The target was dTDP-4-dehydrorhamnose 3,5-epimerase.

Target sequence: MPFIEGVAVKKLKVIPDERGKLMEILRHDDEIFGKFGQVYITTAYPGVVKAWHFHNFQDDHFTVLRGMMKVVLYDGREDSPTHGKLNEFFIGEDNQMVVKIPKRVIHGFKCISATEAMVLNVVTEPYNHENPDEHRVDPHDNNIDYDWSRKDG

Starting minibinder sequence: GLQSFLDKFKEELREFLKSGKSRDEFAEFAEQFFFENQDLDLEDPDLDFVEFSLEGDEFKESNFKIEEKTR

Predicted starting complex, target first:
């Protein structure tokens, strides 16, 4: 599926050795890296949806360290060549990658593993306590045509 | 638990700061720390976020903020 304009992925590889394992995630010399502002972790219990979010000034570099998540991006940018496009990623221990989510791209995620999932997000702007760059759209009352409920085959 | 996790992070942060590496290289340090410690049980069902941010322009320990956010 074609990506939303400005979205990029970096596939990751675990390298085992006698001491344990190594996985290079986002390097400061990667093409998709901008600058360091903040890093955070967050978790979600099985079935929990955390959506919809967007930022006006920061880019996100989103990965899942534990468990599995469905990560959904929606391009609500009116001046974008991919306006209205939706991308769906399945990320975590069974498919390890970094997704770059550009500023103003709407996103959310749902824990789809039987165990709690853990997100790591490296973002390009520090947290602004006086005017937080965190905006929400209701996951169940919106004009995004996406159903978060489980789909059985 | 969470306090053990944060104590370990703070100790490793001090070593990182002594290394002379740049602010952008901090992202790689934090990523590896969380990857290596992903199996630690945080033992806090109310915890929503743990944020690690740099306040101000100087790259030094007193400018790092670690914040826990609960539901």

Every structure and binding outcome described here was predicted by computation, and none was measured.

For S53Q, predicted binding showed no clear shift from the starting design, which served as the initial reference. Ser53, in the binder's first strand, had only grazed target Gly37 and Gln38. Glutamine rested against target Gln38 and hydrogen-bonded to His129 and the Tyr127 backbone, while binder Phe49 lost contact with target Tyr40. The substitution was not kept.

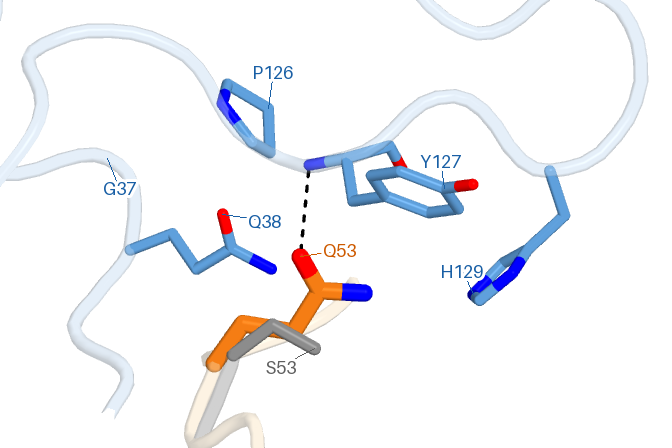
S53Q, with the old side chain in gray, the new one in orange, and target Gly37, Gln38, Pro126, Tyr127 and His129 in blue. Only one of the repeated predictions is pictured each time, with dashes for its possible hydrogen bonds; some don't hold up in repeat predictions, and the text doesn't count them.

When A30G was applied, predicted binding went down. Ala30, in the binder's second helix, had lightly touched target Val39 and Leu120. The mutant could not be placed reliably on the target and was set aside; the flexibility of glycine may have destabilized the helix.

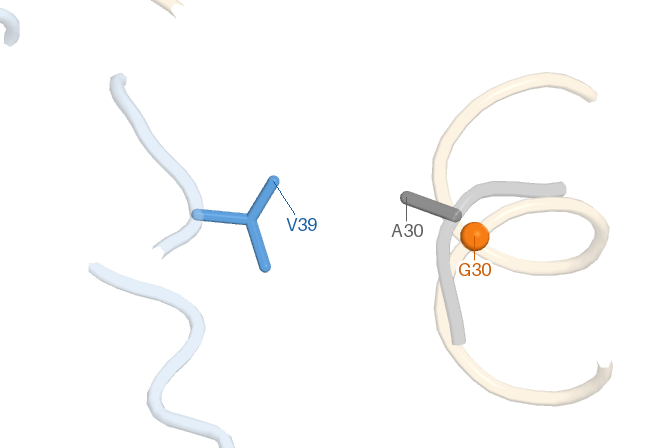
A30G laid onto the earlier design's pose, beside target Val39.

With Q38L present, the binder's modelled hold stayed about the same. Both side chains at this second-helix position lay against target Leu65, and the binder's backbone kept its hydrogen bond to target Arg66. The starting design remained the reference.

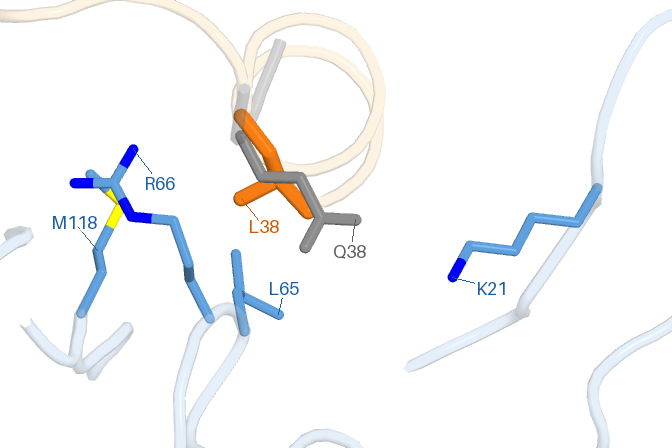
Q38L with target Lys21, Leu65, Arg66 and Met118.

Swapped into the reference, P45D/E51A impaired predicted binding, and the pair was dropped. Binder Pro45, in a loop, had only brushed target Tyr45, whereas first-strand Glu51 had hydrogen-bonded to target Gln38 and lain against Tyr40. The mutant had no dependable binding pose. Shortening residue 51 was a plausible cause, but neither substitution was tested alone.

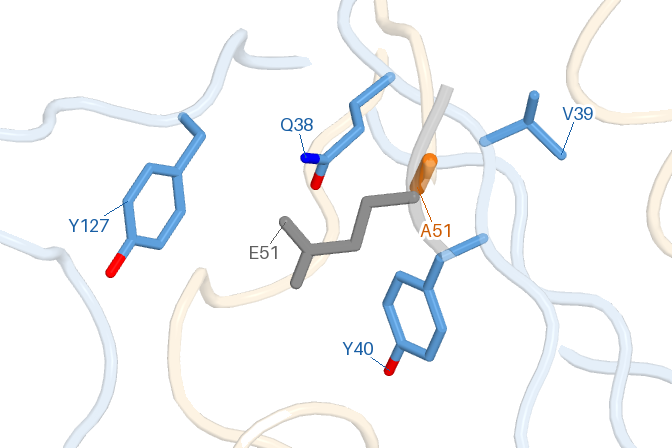
E51A laid onto the earlier design's pose, with target Gln38, Val39, Tyr40 and Tyr127.

The effect of D41L was a far tighter predicted hold. Asp41, in the binder's second helix, had made no stable target contact, whereas leucine packed against target Ile41 and Met118. Covering these nonpolar side chains, for which a carboxylate is poorly suited, probably explained the gain. Binder Asp39 also formed a salt bridge with target Arg66, although binder Gln38 lost its contacts. This mutant became the reference.

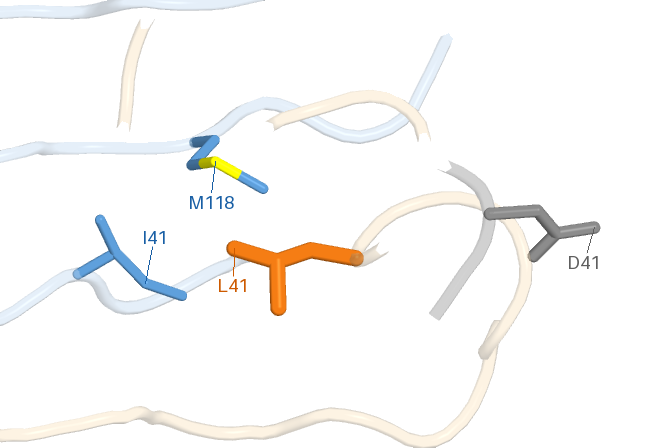
D41L with target Ile41 and Met118, the old binder laid onto the new pose.

For D46N, computed binding moved in neither direction. The binder's loop aspartate had no persistent partner on the target, and asparagine merely skimmed target Tyr45, suggesting that charge mattered little here. Aspartate was retained.

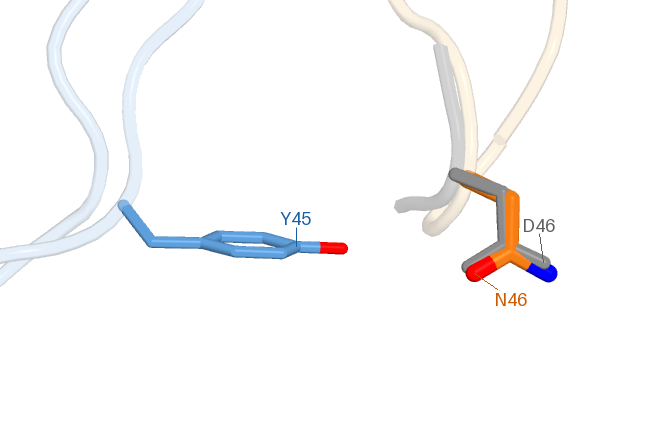
D46N beside target Tyr45.

When E31M was introduced, predicted binding went up. Glu31, in the binder's second helix, had contacted target Ile25, Leu26 and Val122 and hydrogen-bonded to the Leu26 backbone. Methionine gave up that bond and settled against target Leu26, Leu120 and Val122. Removing an acidic group from these largely nonpolar surroundings was a likely benefit. The substitution was carried forward alongside D41L.

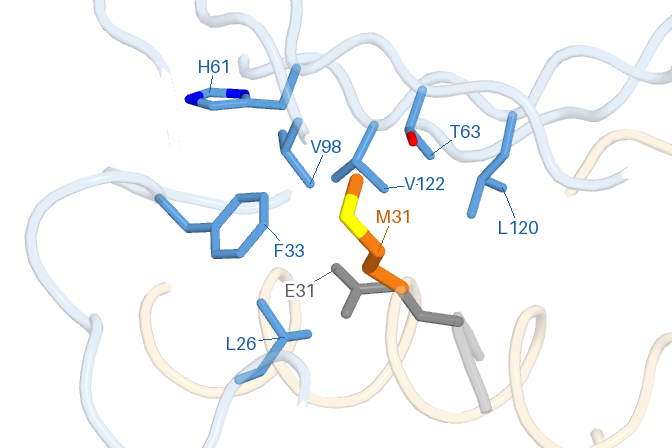
E31M among target Leu26, Phe33, His61, Thr63, Val98, Leu120 and Val122.

With F35R in place, the modelled hold loosened. Arginine reached the same target residues from the second helix as phenylalanine had, namely Met23, Ile25 and Leu65. The partners alone therefore did not explain the loss, but a charged group presumably suited this hydrophobic patch less well than an aromatic ring. Phenylalanine was kept.

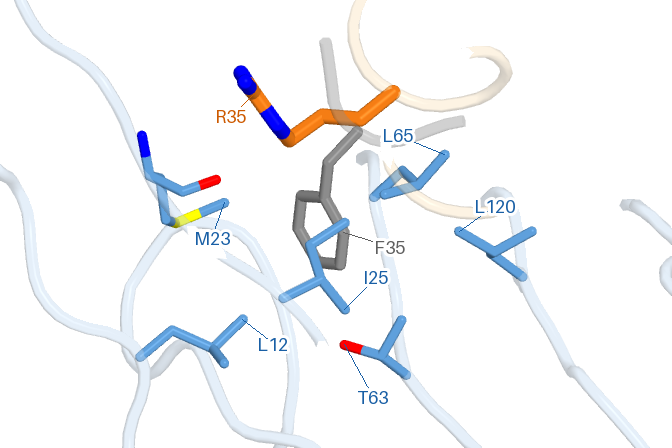
F35R with target Leu12, Met23, Ile25, Thr63, Leu65 and Leu120.

Introduced into the reference, Q38Y/L54T severely impaired predicted binding. Tyrosine preserved the glutamine's contact with target Leu65, added a hydrogen bond to its backbone and reached Arg66 and Met118. In the binder's first strand, threonine stayed bonded to target Gly37 but lost the leucine's packing against Phe36 and Pro126 and its backbone bond to Tyr127. Loss of that nonpolar cover may have dominated, although the two effects were not separated. Neither substitution was retained.

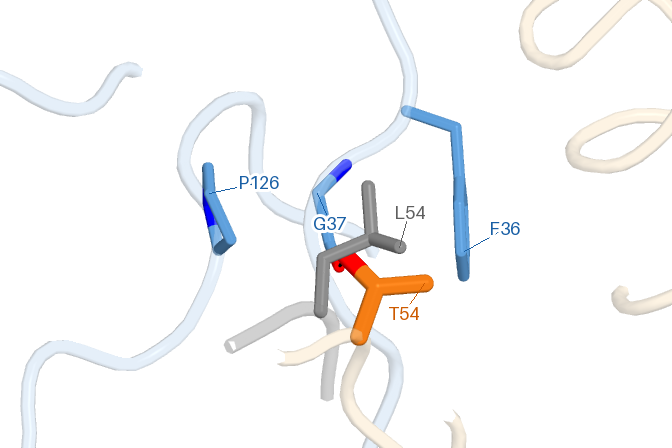
L54T with target Phe36, Gly37 and Pro126.

The L47F substitution left the predicted hold neither tighter nor looser. The binder's loop leucine had touched target Ile41 and made a backbone hydrogen bond to Thr43; phenylalanine lay against both, without the bond. The larger side chain seemed tolerated but offered no advantage and was not adopted.

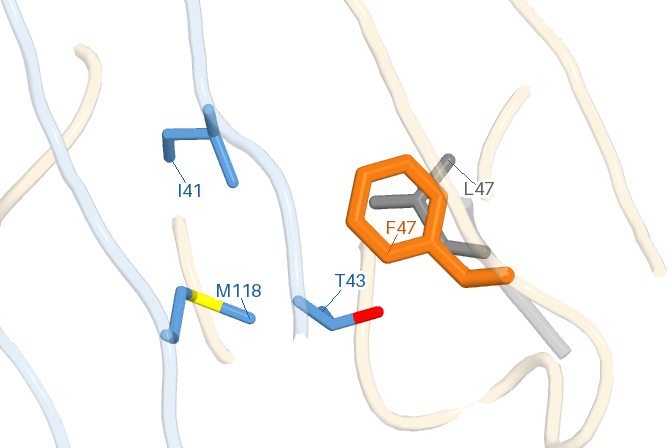
L47F with target Ile41, Thr43 and Met118.

For F64K, the direction of predicted binding was steeply downward. Phe64, in the binder's second strand, had leaned on target Phe36, whereas lysine found no lasting partner. The lost aromatic contact probably contributed, and the charge may also have disturbed the binder's own packing. The reference was unchanged.

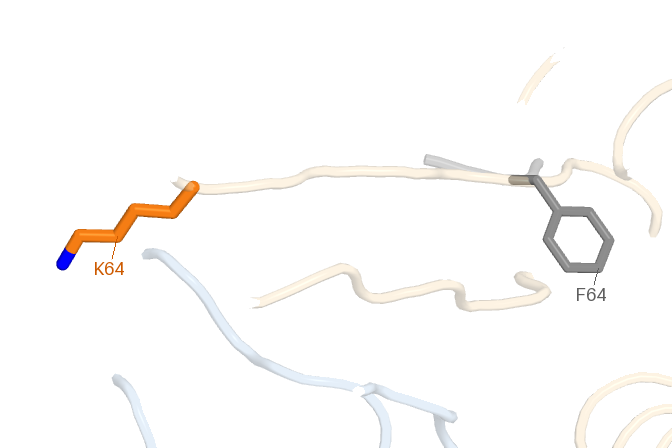
F64K, the old binder laid onto the new pose, with no target residue near enough to be drawn.

When L54Y was applied, computed binding fell. Tyrosine still met target Phe36 but lacked the leucine's contact with Pro126 and its backbone bonds to Gly37 and Tyr127. Binder Phe64 also parted from target Phe36. Taken with the threonine-containing mutant, this suggested that leucine, which was kept, had a size and nonpolar character suited to the site.

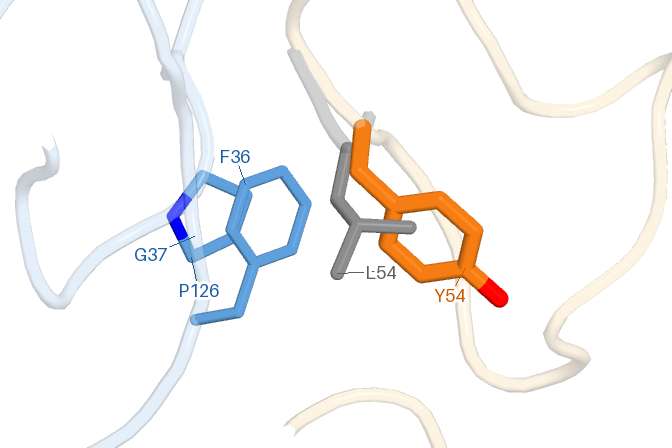
L54Y with target Phe36, Gly37 and Pro126.

With Q38L present, now on the D41L/E31M background, the predicted hold loosened. Binder Gln38 had rested on target Leu65, but leucine only grazed target Ile25, Ile41, Leu65 and Leu120. The binder shifted, and its Arg23 and Phe26 lost contact with target Phe36. Since the same substitution had been neutral earlier, its effect apparently depended on the surrounding sequence. It was again left out.

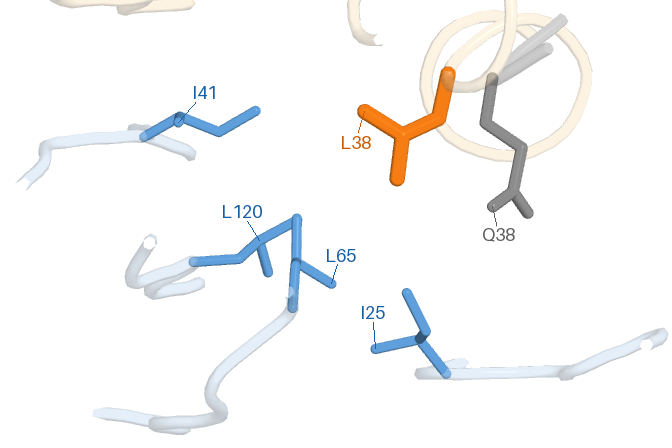
Q38L with target Ile25, Ile41, Leu65 and Leu120, the old binder laid onto the new pose.

Swapped into the reference, E51R boosted predicted binding. In that reference, the first-strand glutamate had packed only against target Tyr40. Arginine kept this contact, extended to target Tyr127 and hydrogen-bonded to target Gln38. Its length and guanidinium group, which pairs well with aromatic rings, may have accounted for the gain. This mutant became the reference.

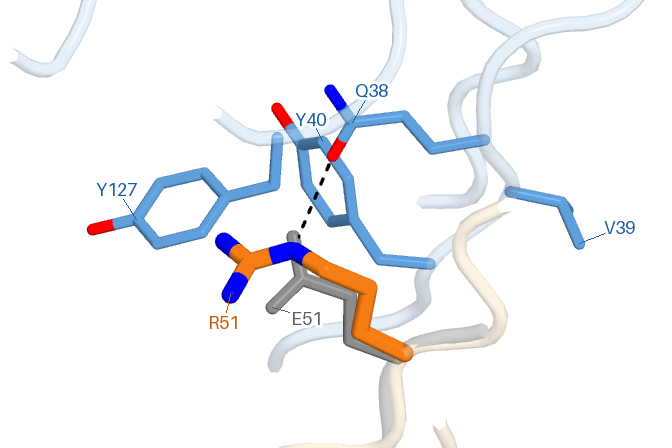
E51R with target Gln38, Val39, Tyr40 and Tyr127.

The F49M substitution had no clear effect on the modelled hold. Phe49, in the binder's first strand, had made only glancing contact with target Ile41, and methionine did little more at target Ile41 and Thr42. A salt bridge appeared between binder Asp48 and target Lys50, while binder Arg51 lost contact with target Tyr127. The substitution was not carried forward.

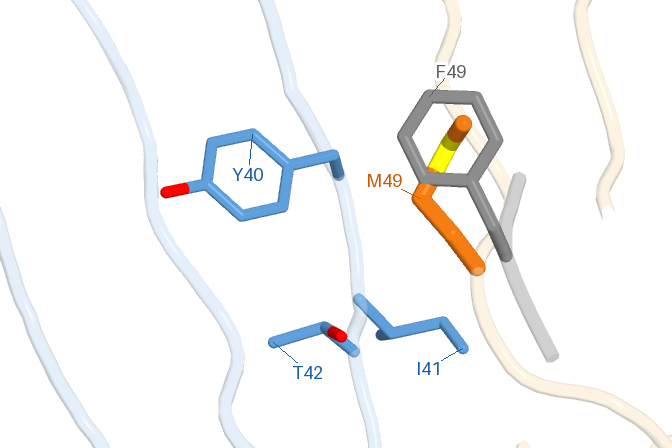
F49M with target Tyr40, Ile41 and Thr42.

For M31S/F52V, predicted binding moved upward, and both substitutions entered the reference. Binder Met31 had occupied a pocket that included target Leu26, Phe33, Leu120 and Val122, whereas serine touched only target Ile25. In the first strand, valine preserved the backbone bond to target Val39 but lost the phenylalanine's packing there. These reduced contacts did not explain the improvement, and neither substitution could be credited alone. Like methionine, however, serine left position 31 uncharged.

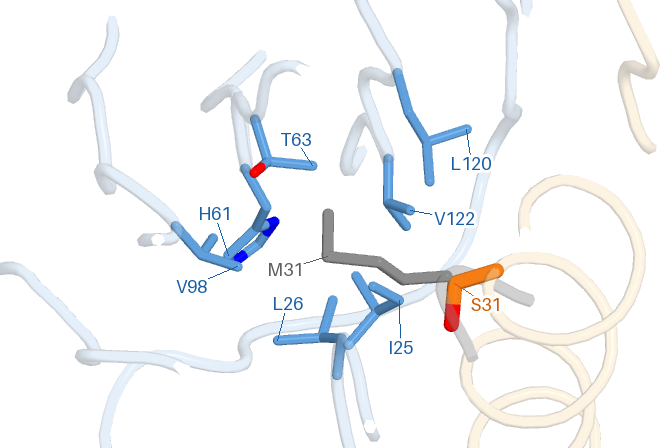
M31S with target Ile25, Leu26, His61, Thr63, Val98, Leu120 and Val122.

When E55F was applied, predicted binding dropped sharply. Glu55, in a binder loop, had hydrogen-bonded to target His129, which a phenylalanine side chain cannot do. No reliable placement emerged for the mutant, so the role of that bond remained an inference. Glutamate was retained.

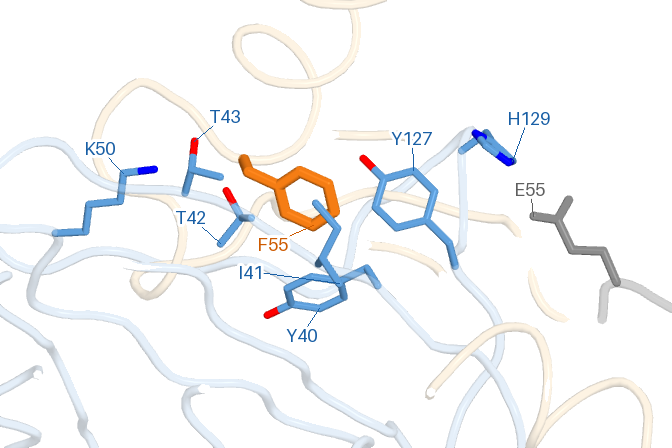
E55F laid onto the earlier design's pose, with target residues including Tyr40, Tyr127 and His129.

With F35Y in place, the computed hold was essentially unchanged. Tyrosine covered target Met23, Ile25 and Leu65 as phenylalanine had, though no longer Lys21. Set beside the arginine mutant, this suggested that the patch accepted either uncharged aromatic ring. The reference stayed as it was.

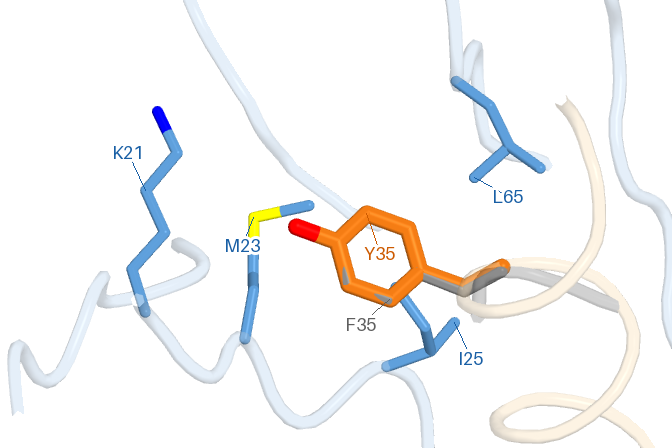
F35Y with target Lys21, Met23, Ile25 and Leu65.

Placed in the reference, R51V weakened predicted binding and was not kept. Valine touched target Gln38 and Tyr40 but lacked the arginine's hydrogen bond to the former and its reach to target Tyr127. This agreed with the earlier alanine-containing mutant in suggesting that a short nonpolar side chain served this position poorly.

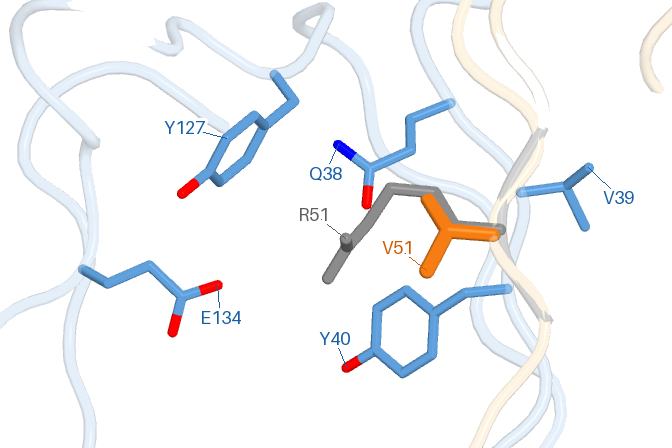
R51V with target Gln38, Val39, Tyr40, Tyr127 and Glu134.

The highest-ranked design in the series carried E31S/D41L/E51R/F52V relative to the start. It was predicted to bind far better than the starting design, and its interface was modelled with confidence.

Final sequence: GLQSFLDKFKEELREFLKSGKSRDEFAEFASQFFFENQDLLLEDPDLDFVRVSLEGDEFKESNFKIEEKTR

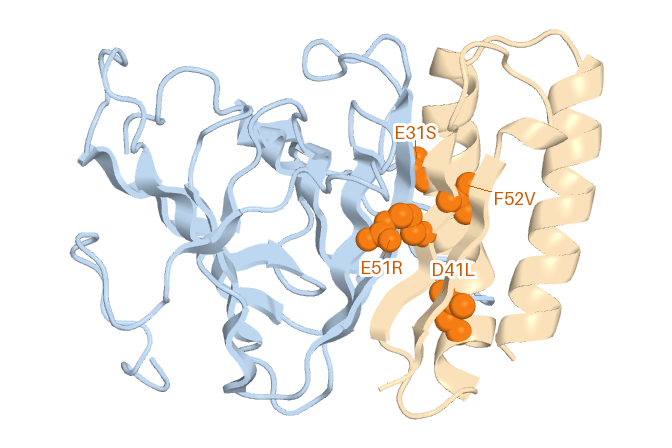
The whole final complex, with the target in pale blue, the binder in pale orange and side chains that differ from the start as orange spheres.

Overall, the predictions favored a binder whose first strand paired, backbone to backbone, with target Gly37, Val39, Ile41 and Thr43, while its second helix covered the adjoining nonpolar surface. On that helix, they favored leucine at position 41 against target Ile41 and Met118, and an aromatic ring at 35 over target Met23, Ile25 and Leu65. Binder Phe34 also lay on this surface but was never varied. Position 31 appeared to prefer an uncharged residue, with serine ranking highest when accompanied by valine at 52. Elsewhere on the binder, the preferred residues were Arg51, against target Gln38, Tyr40 and Tyr127; Leu54, against target Phe36; Glu55, bonded to target His129; and Phe64, possibly in part for the binder's own fold.

The predictions disfavored aspartate at binder position 41, glycine at 30, positive charge at 35 or 64, a short nonpolar side chain at 51, an aromatic ring at 54 or 55, and leucine at 38 once D41L/E31M was present. The substitutions tried at 46, 47, 49 and 53 made little difference. Matching each side chain's chemistry to the target surface it faced appeared to matter more for predicted binding than simply adding contacts.